# Shaping a minibinder for a resolvase HTH domain protein

The target is a resolvase HTH domain-containing protein from unclassified Candidatus Saccharibacteria, or possibly one domain of it.

Target sequence: MTIKKAIGRPPKVDMKTIYKLADALQHSSTVSDACRHANISRDTYYRYLNSEPVFKERMETAKANQYRLVSFMTLF

Starting minibinder: SKLLKFAASLSPEDRRRAIREMREIKSIVEEGRFMHSPMREILLEIIDTSIEAVKYLFKGDLEKAEEKDRELDRLFEEARNQ

Predicted structure:
């Protein structure tokens, strides 16, 4: 019998993960809650933040969008 | 709400920017899935009603603008109950 692990695991941080992180952050989650939502560790989050320019840009955009939403909500 | 007071203070140039900003904020909320679904739906209604309120204000229809502002008060009450 030749059962093999023919299926590679997706990268820890793929586009689905980035979407989930950004979604949580721009709706005012903590980093911890965003990581839980995206199913990654905080350590992984910070490693990518410091080493991957596209990842960093996406997270900065999410935080800028969070600020825009919060600023709008102060009118109520 | 403070929305109509803020909007009344805007220059004509800033009125267009305010409408654009509200539409962009709506897009952010529409695309999101992190927020609990009933709260997300109420927030979308708040944004839509806010756009209507300021549009009526900018057209000089104070009666309809104030009607929309009262609707915003009801929507925020509903949101607090989530």
């Amino acid at each position: 019998m030749t059962i093999k692990k023919a299926i590679g695991r997706p990268p820890k941080v793929d586009m689905k993960t980035i979407y989930k992180l950004a979604d949580a952050l721009q709706h005012s989650s903590t980093v911890s809650d965003a990581c839980r939502h995206a199913n990654i560790s905080r350590d992984t989050y910070y490693r990518y933040l410091n080493s991957e320019p596209v990842f960093k840009e996406r997270m900065e955009t999410a935080k800028a969008n969070q600020y825009r939403l919060v600023s709008f909500m102060t009118l109520f | 709400s403070k929305l109509l007071k803020f909007a009344a203070s805007l220059s004509p140039e800033d009125r267009r920017r305010a409408i654009r900003e509200m539409r962009e904020i709506k897009s952010i909320v529409e695309e999101g899935r992190f927020m609990h679904s009933p709260m997300r739906e109420i927030l979308l209604e708040i944004i839509d009603t806010s756009i209507e309120a300021v549009k009526y204000l900018f057209k000089g229809d104070l009666e309809k603008a104030e009607e929309k502002d009262r609707e915003l008060d009801r929507l925020f009450e509903e949101a607090r109950n989530q």

Every structure and binding outcome here is a computed prediction, and none has been measured.

## Binder helices 1 and 2 against target Arg68 and Leu75

The first candidate, Glu21Tyr, replaces a glutamate on binder helix 2 that forms a salt bridge with target Arg68. The mutation is predicted to be strongly deleterious, and the binder can no longer be placed reliably on the target. Losing the charge pair and having to accommodate a bulky ring may both contribute. The starting design remains the template, the best design so far and the one each new candidate is built from and compared with.

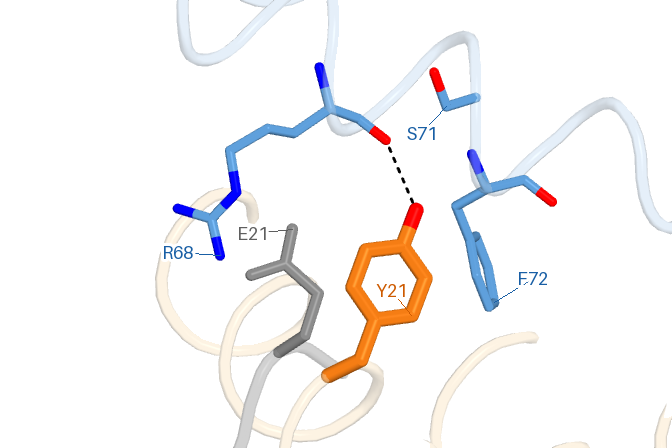
Glu21Tyr near target Arg68, Ser71 and Phe72, with the old side chain in gray, the new one in orange and target residues in blue. Only one of the repeated predictions is pictured each time, with dashes for its possible hydrogen bonds; some don't hold up in repeat predictions, and the text doesn't count them.

On binder helix 1, Phe6Met changes a ring that rests against target Leu75. The predicted effect is neutral. Methionine only grazes Leu75, and binder Leu3 loses its backbone hydrogen bond to that residue, which suggests that this spot tolerates a looser fit. The template keeps Phe6.

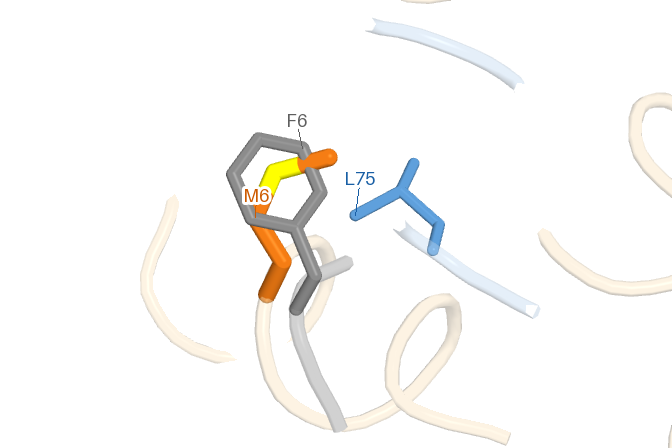
Phe6Met beside target Leu75.

## The end of helix 2 and the following loop

Ile28Val/Phe34Gln/Ile46Tyr alters three contact residues. Binder Ile28 lies against target Gln26 and Asn65, and Ile46 against target Phe76. Binder Phe34 sits among target Asp23, Ala24, Ser29 and His37, with a hydrogen bond from its backbone to Asp23.

Together the mutations are predicted to be strongly deleterious. The binder adopts a different pose, with Val28 on target Lys16 and Lys20, Tyr46 on target Leu69, Phe72 and Met73, and Gln34 without a steady partner. No single mutation can be assigned the blame.

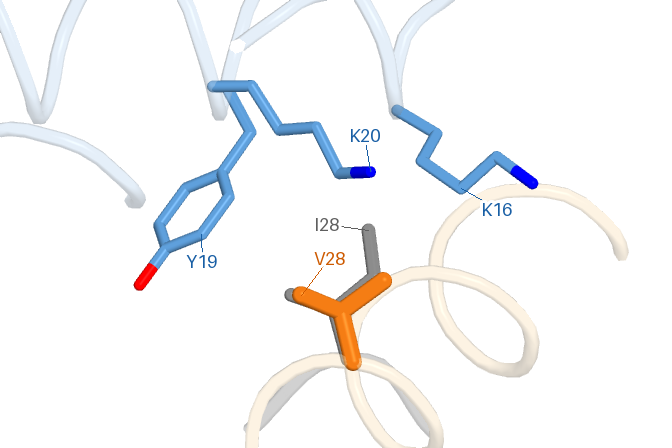
Ile28Val with target Lys16, Tyr19 and Lys20, the old binder overlaid on the new pose.

Ile28Ala on its own trims the side chain that meets target Gln26 and Asn65. The prediction is strongly deleterious, with no dependable binding arrangement. Although both partners are polar, their side chains offer surface to pack against, and alanine is probably too short to reach it.

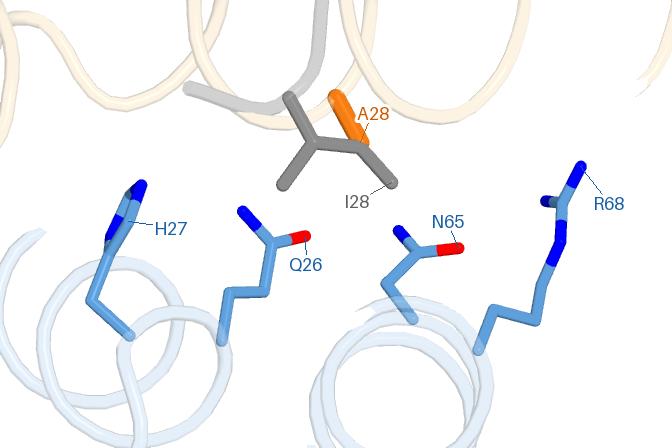
Ile28Ala among target Gln26, His27, Asn65 and Arg68.

Phe34Tyr adds a hydroxyl to the binder ring nestled against target Asp23, Ala24, Ser29 and His37. This is predicted to be beneficial, and the candidate becomes the template. Tyrosine keeps the same packing partners and the backbone hydrogen bond to Asp23, so the contacts do not explain the gain. One possibility is that a ring with a polar tip better suits these mostly polar surroundings.

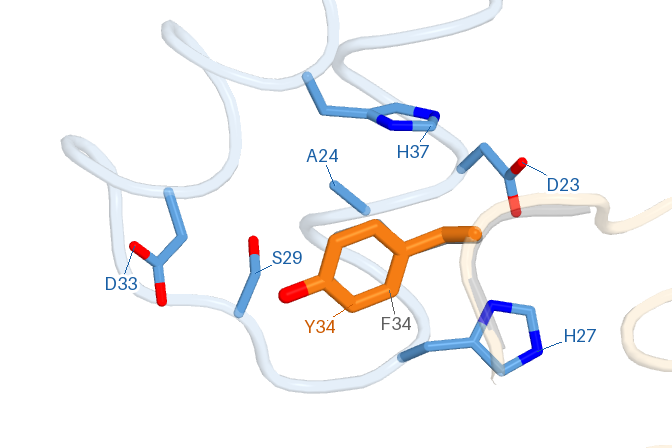
Phe34Tyr with target Asp23, Ala24, His27, Ser29, Asp33 and His37.

Next door in the loop, Met35Leu swaps the binder residue that leans on target His27. It comes out neutral in the prediction and is not kept. Leucine makes the same contact, so either medium-sized hydrophobic side chain seems able to cover the histidine.

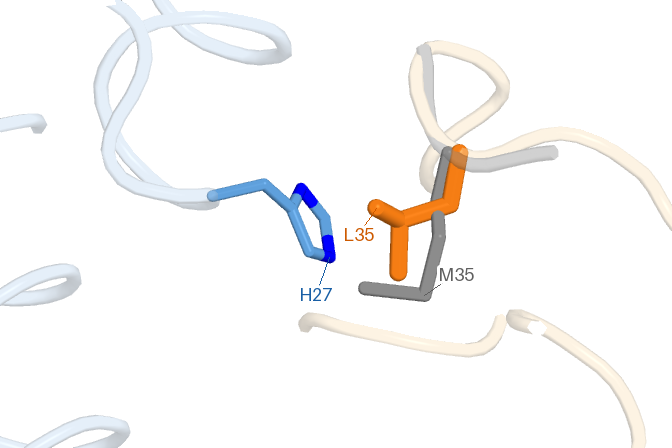
Met35Leu beside target His27.

## Around target Arg68 and Met73

Glu21Gly/Glu24Lys/Phe76Val replaces both binder glutamates that pair with target Arg68, along with the binder's Phe76, which touches Met73 and Phe76 of the target. The combination is predicted to be deleterious.

Gly21 has no lasting contact, Lys24 only brushes target Asn65 and Arg68, and Val76 retains target Phe76 but loses Met73. Binder Ile25 picks up Arg68, while Leu3 loses its backbone bond to target Leu75. Removing two negative charges and adding a positive one beside an arginine is a plausible cause, though the smaller valine may matter too.

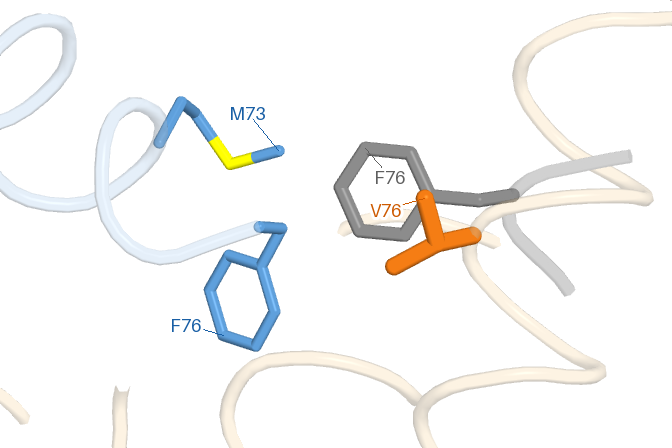
Binder Phe76Val facing target Met73 and Phe76.

In Glu21Tyr/Ile28Gln/Tyr34Phe, the mutations affect a salt bridge to target Arg68, the packing against target Gln26 and Asn65, and the loop ring beside target Asp23. This candidate is predicted to be strongly deleterious, and no trustworthy complex emerges. Glu21Tyr alone does the same to the starting design, and Tyr34Phe undoes an earlier gain, so little can be learned about glutamine at position 28.

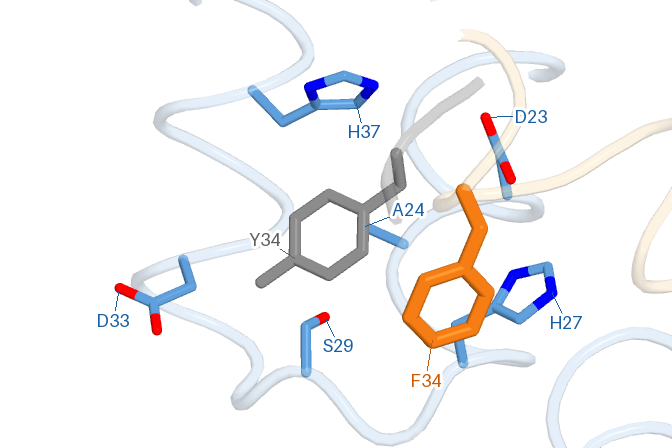
Tyr34Phe near target Asp23, Ala24, Ser29 and His37, the variant overlaid on the earlier design's pose.

Glu21Tyr/Glu31Leu/Leu43Phe changes the same partner of Arg68, plus binder Glu31, whose backbone bonds to target Tyr19, and binder Leu43, which touches target Met73. The predicted result is strongly deleterious.

Here Tyr21 lies against target Phe72 and hydrogen-bonds to the backbone of Arg68 and Phe72, while Leu31 and Phe43 preserve the old contacts. Binder Ile25 gains target Arg68 and Leu69, but Ser50 leaves Phe72 and Glu24 also loses its salt bridge. The new contacts apparently fail to make up for what is disturbed.

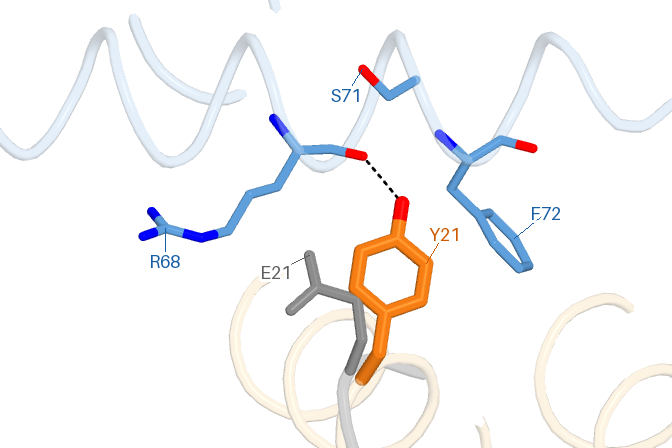
Glu21Tyr with target Arg68, Ser71 and Phe72.

## Near target Asp23 and Tyr19, and the binder's N-terminus

Tyr34Gly removes the ring that sits among target Asp23, Ala24, Ser29 and His37. It is predicted to be strongly deleterious. Gly34 holds no stable contact, not even the backbone hydrogen bond, and binder Ile28 slips off target Gln26. The ring probably anchors the loop and helps position its neighbors, while glycine adds flexibility.

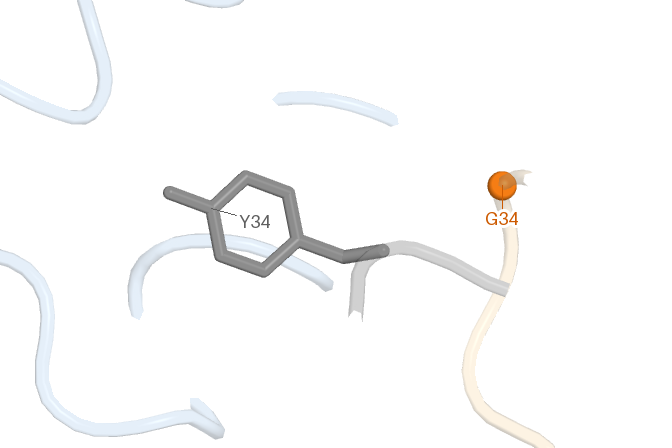
Tyr34Gly, with the old binder overlaid on the new pose.

Glu31Tyr changes a binder residue that bonds to target Tyr19 through its backbone. The mutation is predicted to be deleterious. That bond survives, leaving the loss unexplained by the contacts. A side chain can evidently matter even where only the backbone is seen to engage the target.

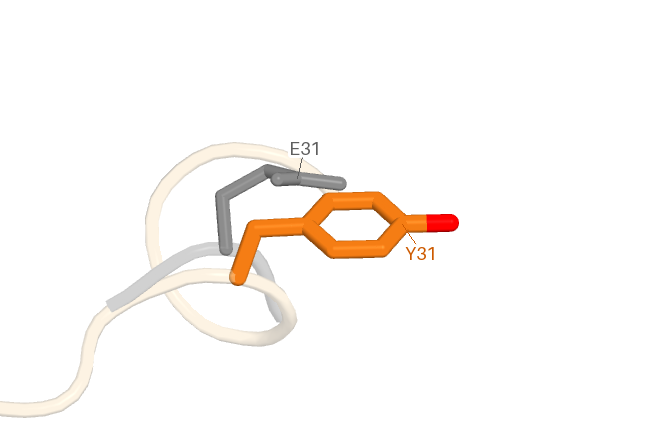
Glu31Tyr on the binder.

Ser1Ala/Glu24Thr/Glu31Met involves the binder's contact with target Phe76, a salt bridge to target Arg68 and the backbone bond to target Tyr19, respectively. The set is predicted to be strongly deleterious.

Ala1 disengages, and binder Lys2 loses a backbone-to-backbone bond with target Leu75. Thr24 and Ile25 both touch Arg68 but cannot pair with its charge, and Met31 keeps the Tyr19 bond. The lost salt bridge may contribute, but so may the changes at positions 1 and 31.

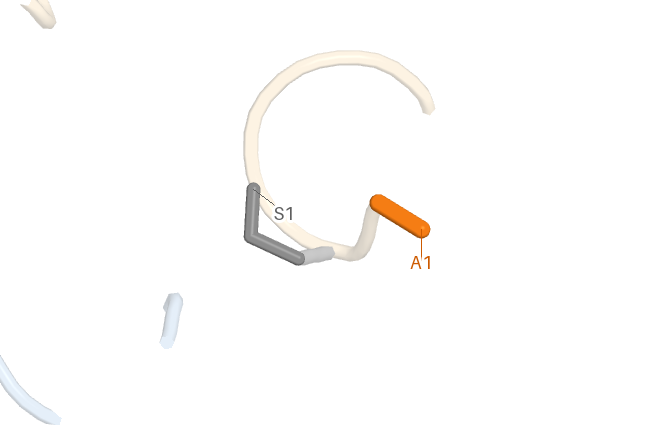
Ser1Ala, with the old binder overlaid on the new pose.

## Target Phe72 and Leu75, and the loop over Asp23 and His27

Ile25Asn puts a polar amide where binder helix 2 presses on target Phe72. The prediction is strongly deleterious, and the binder finds no well-defined position. Asparagine is likely a poor match for this hydrophobic surface, since burying an amide without hydrogen-bond partners is costly. It also favors helices less than isoleucine does.

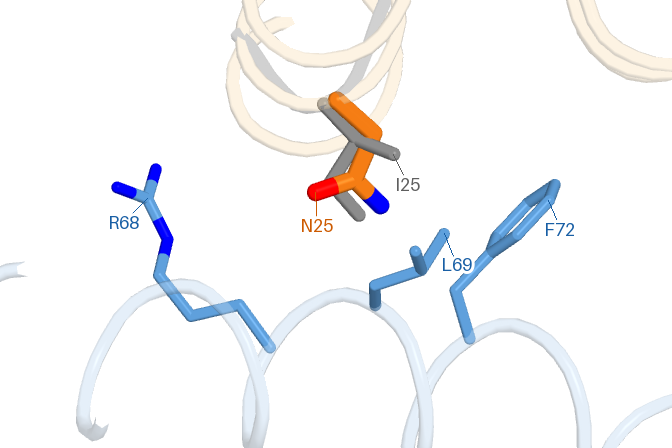
Ile25Asn with target Arg68, Leu69 and Phe72, the variant overlaid on the earlier design's pose.

Arg33Ser shortens a binder loop residue whose backbone bonds to target Asp23. Its predicted effect is neutral, so the template stays as it is. Serine maintains the bond, which suggests that the arginine side chain is dispensable. Elsewhere, binder Ile25 gains target Arg68 and Leu69, and the Ile28 backbone bonds to target His27, while binder Leu3 and Glu31 lose their backbone bonds to target Leu75 and Tyr19.

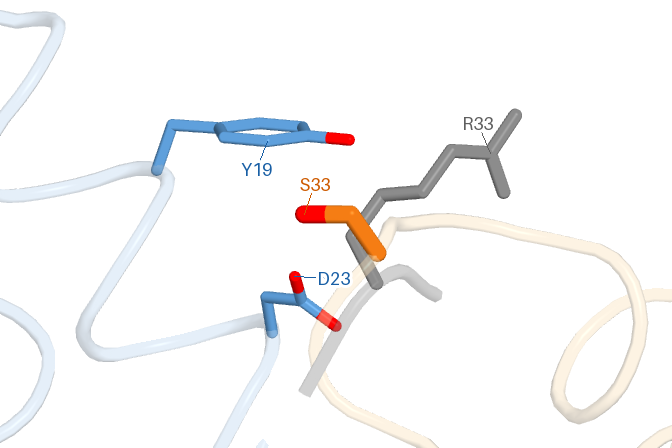
Arg33Ser near target Tyr19 and Asp23.

Phe6Tyr adds a hydroxyl to the binder ring on target Leu75. This too is predicted to be neutral and is not carried forward. Tyr6 still covers Leu75, and binder Ile25 adds a contact with target Arg68. A leucine side chain offers a hydroxyl nothing to bond with, which may be why there is no gain.

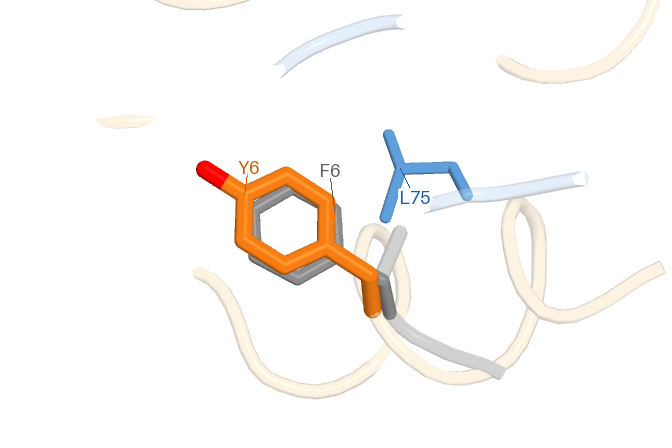
Phe6Tyr beside target Leu75.

Val29Gln/Tyr34Gln/Met35Gln introduces three glutamines. In the template, Val29 lightly touches target His27 and Leu69, Tyr34 occupies the patch around target Asp23, and Met35 rests on His27. The trio is predicted to be strongly deleterious.

Gln29 hydrogen-bonds to His27 and binder Ile25 reaches target Arg68, but Gln34 and Gln35 lose their hold, and binder Arg33 loses its bond to Asp23. The loop appears to lift away, consistent with the other candidates that lack a ring at position 34.

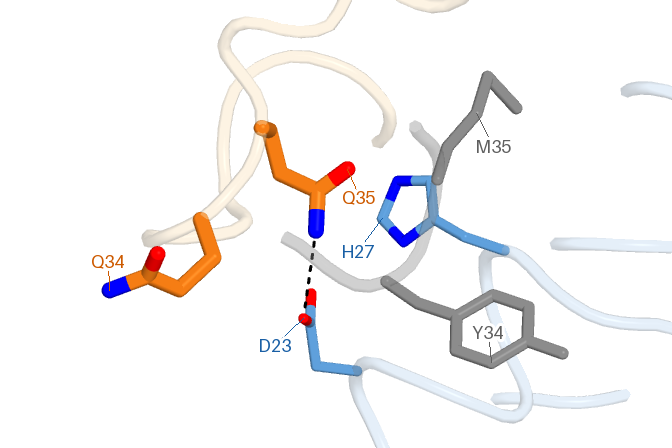
Tyr34Gln and Met35Gln with target Asp23 and His27, the old binder overlaid on the new pose.

Ala18Phe/Arg33Glu/Met35Leu changes a helix 2 alanine with no regular target contact, the arginine whose backbone bonds to target Asp23, and the methionine on target His27. The combination is predicted to be beneficial, and all three mutations enter the template.

Phe18 now reaches target Leu75, while Glu33 and Leu35 keep their predecessors' contacts. Binder Ser1 and Ile47 lose touch with target Phe76 and Phe72, respectively, and Lys2 loses its backbone bond to Leu75. The new hydrophobic contact is an appealing explanation, especially as Met35Leu alone is neutral, but neither Ala18Phe nor Arg33Glu is tested separately.

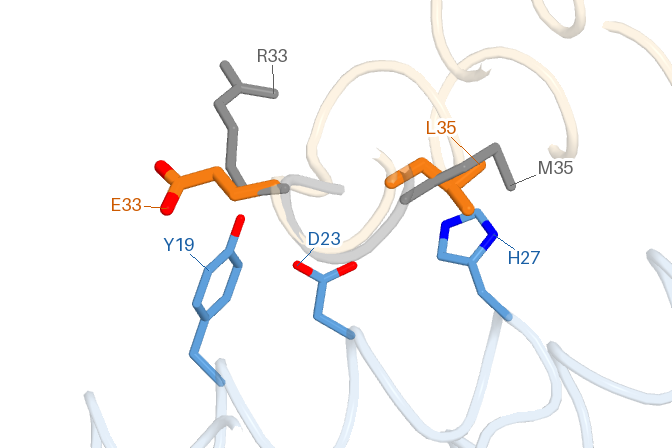
Arg33Glu and Met35Leu near target Tyr19, Asp23 and His27.

## The whole interface

The best design carries Ala18Phe/Arg33Glu/Phe34Tyr/Met35Leu. Together these mutations are predicted to be strongly beneficial relative to the start, and the interface is modelled with confidence.

Final sequence: SKLLKFAASLSPEDRRRFIREMREIKSIVEEGEYLHSPMREILLEIIDTSIEAVKYLFKGDLEKAEEKDRELDRLFEEARNQ

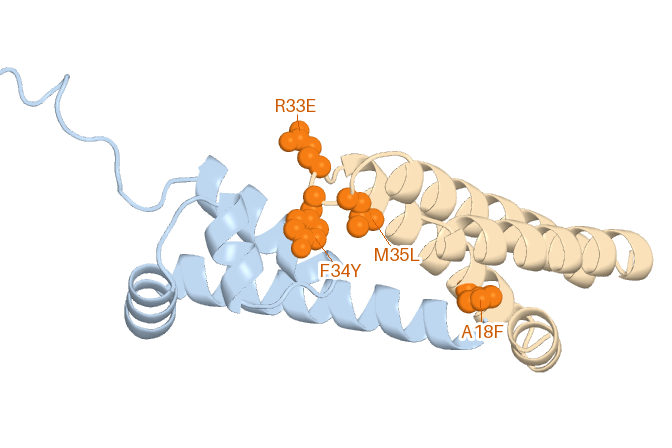
The final complex, with the target in pale blue, the binder in pale orange and side chains that differ from the start as orange spheres.

The predictions favor an aromatic anchor at binder position 34, preferably tyrosine, against target Asp23, Ala24, His27, Ser29 and His37. Its neighbors are more forgiving: position 33 bonds through its backbone as arginine, serine or glutamate, and position 35 covers His27 as methionine or leucine.

Along binder helix 2, they favor isoleucine at 25 against target Arg68, Leu69 and Phe72, isoleucine at 28 against target Gln26 and Asn65, and glutamates at 21 and 24 to pair with Arg68. Glutamate also fares best at 31, for unclear reasons.

The target's hydrophobic C-terminal stretch is met mostly by nonpolar side chains. Binder Leu3, Phe6 and Phe18 gather around target Leu75, with methionine or tyrosine also tolerated at 6. Binder Met22 meets target Phe72, and binder Leu72 and Phe76 meet target Phe76, although positions 3, 22 and 72 are never varied.

The predictions argue against removing the ring at 34, shrinking 28 to alanine, putting a polar asparagine at 25, or giving up the acidic partners of target Arg68, particularly for a bulky tyrosine at 21.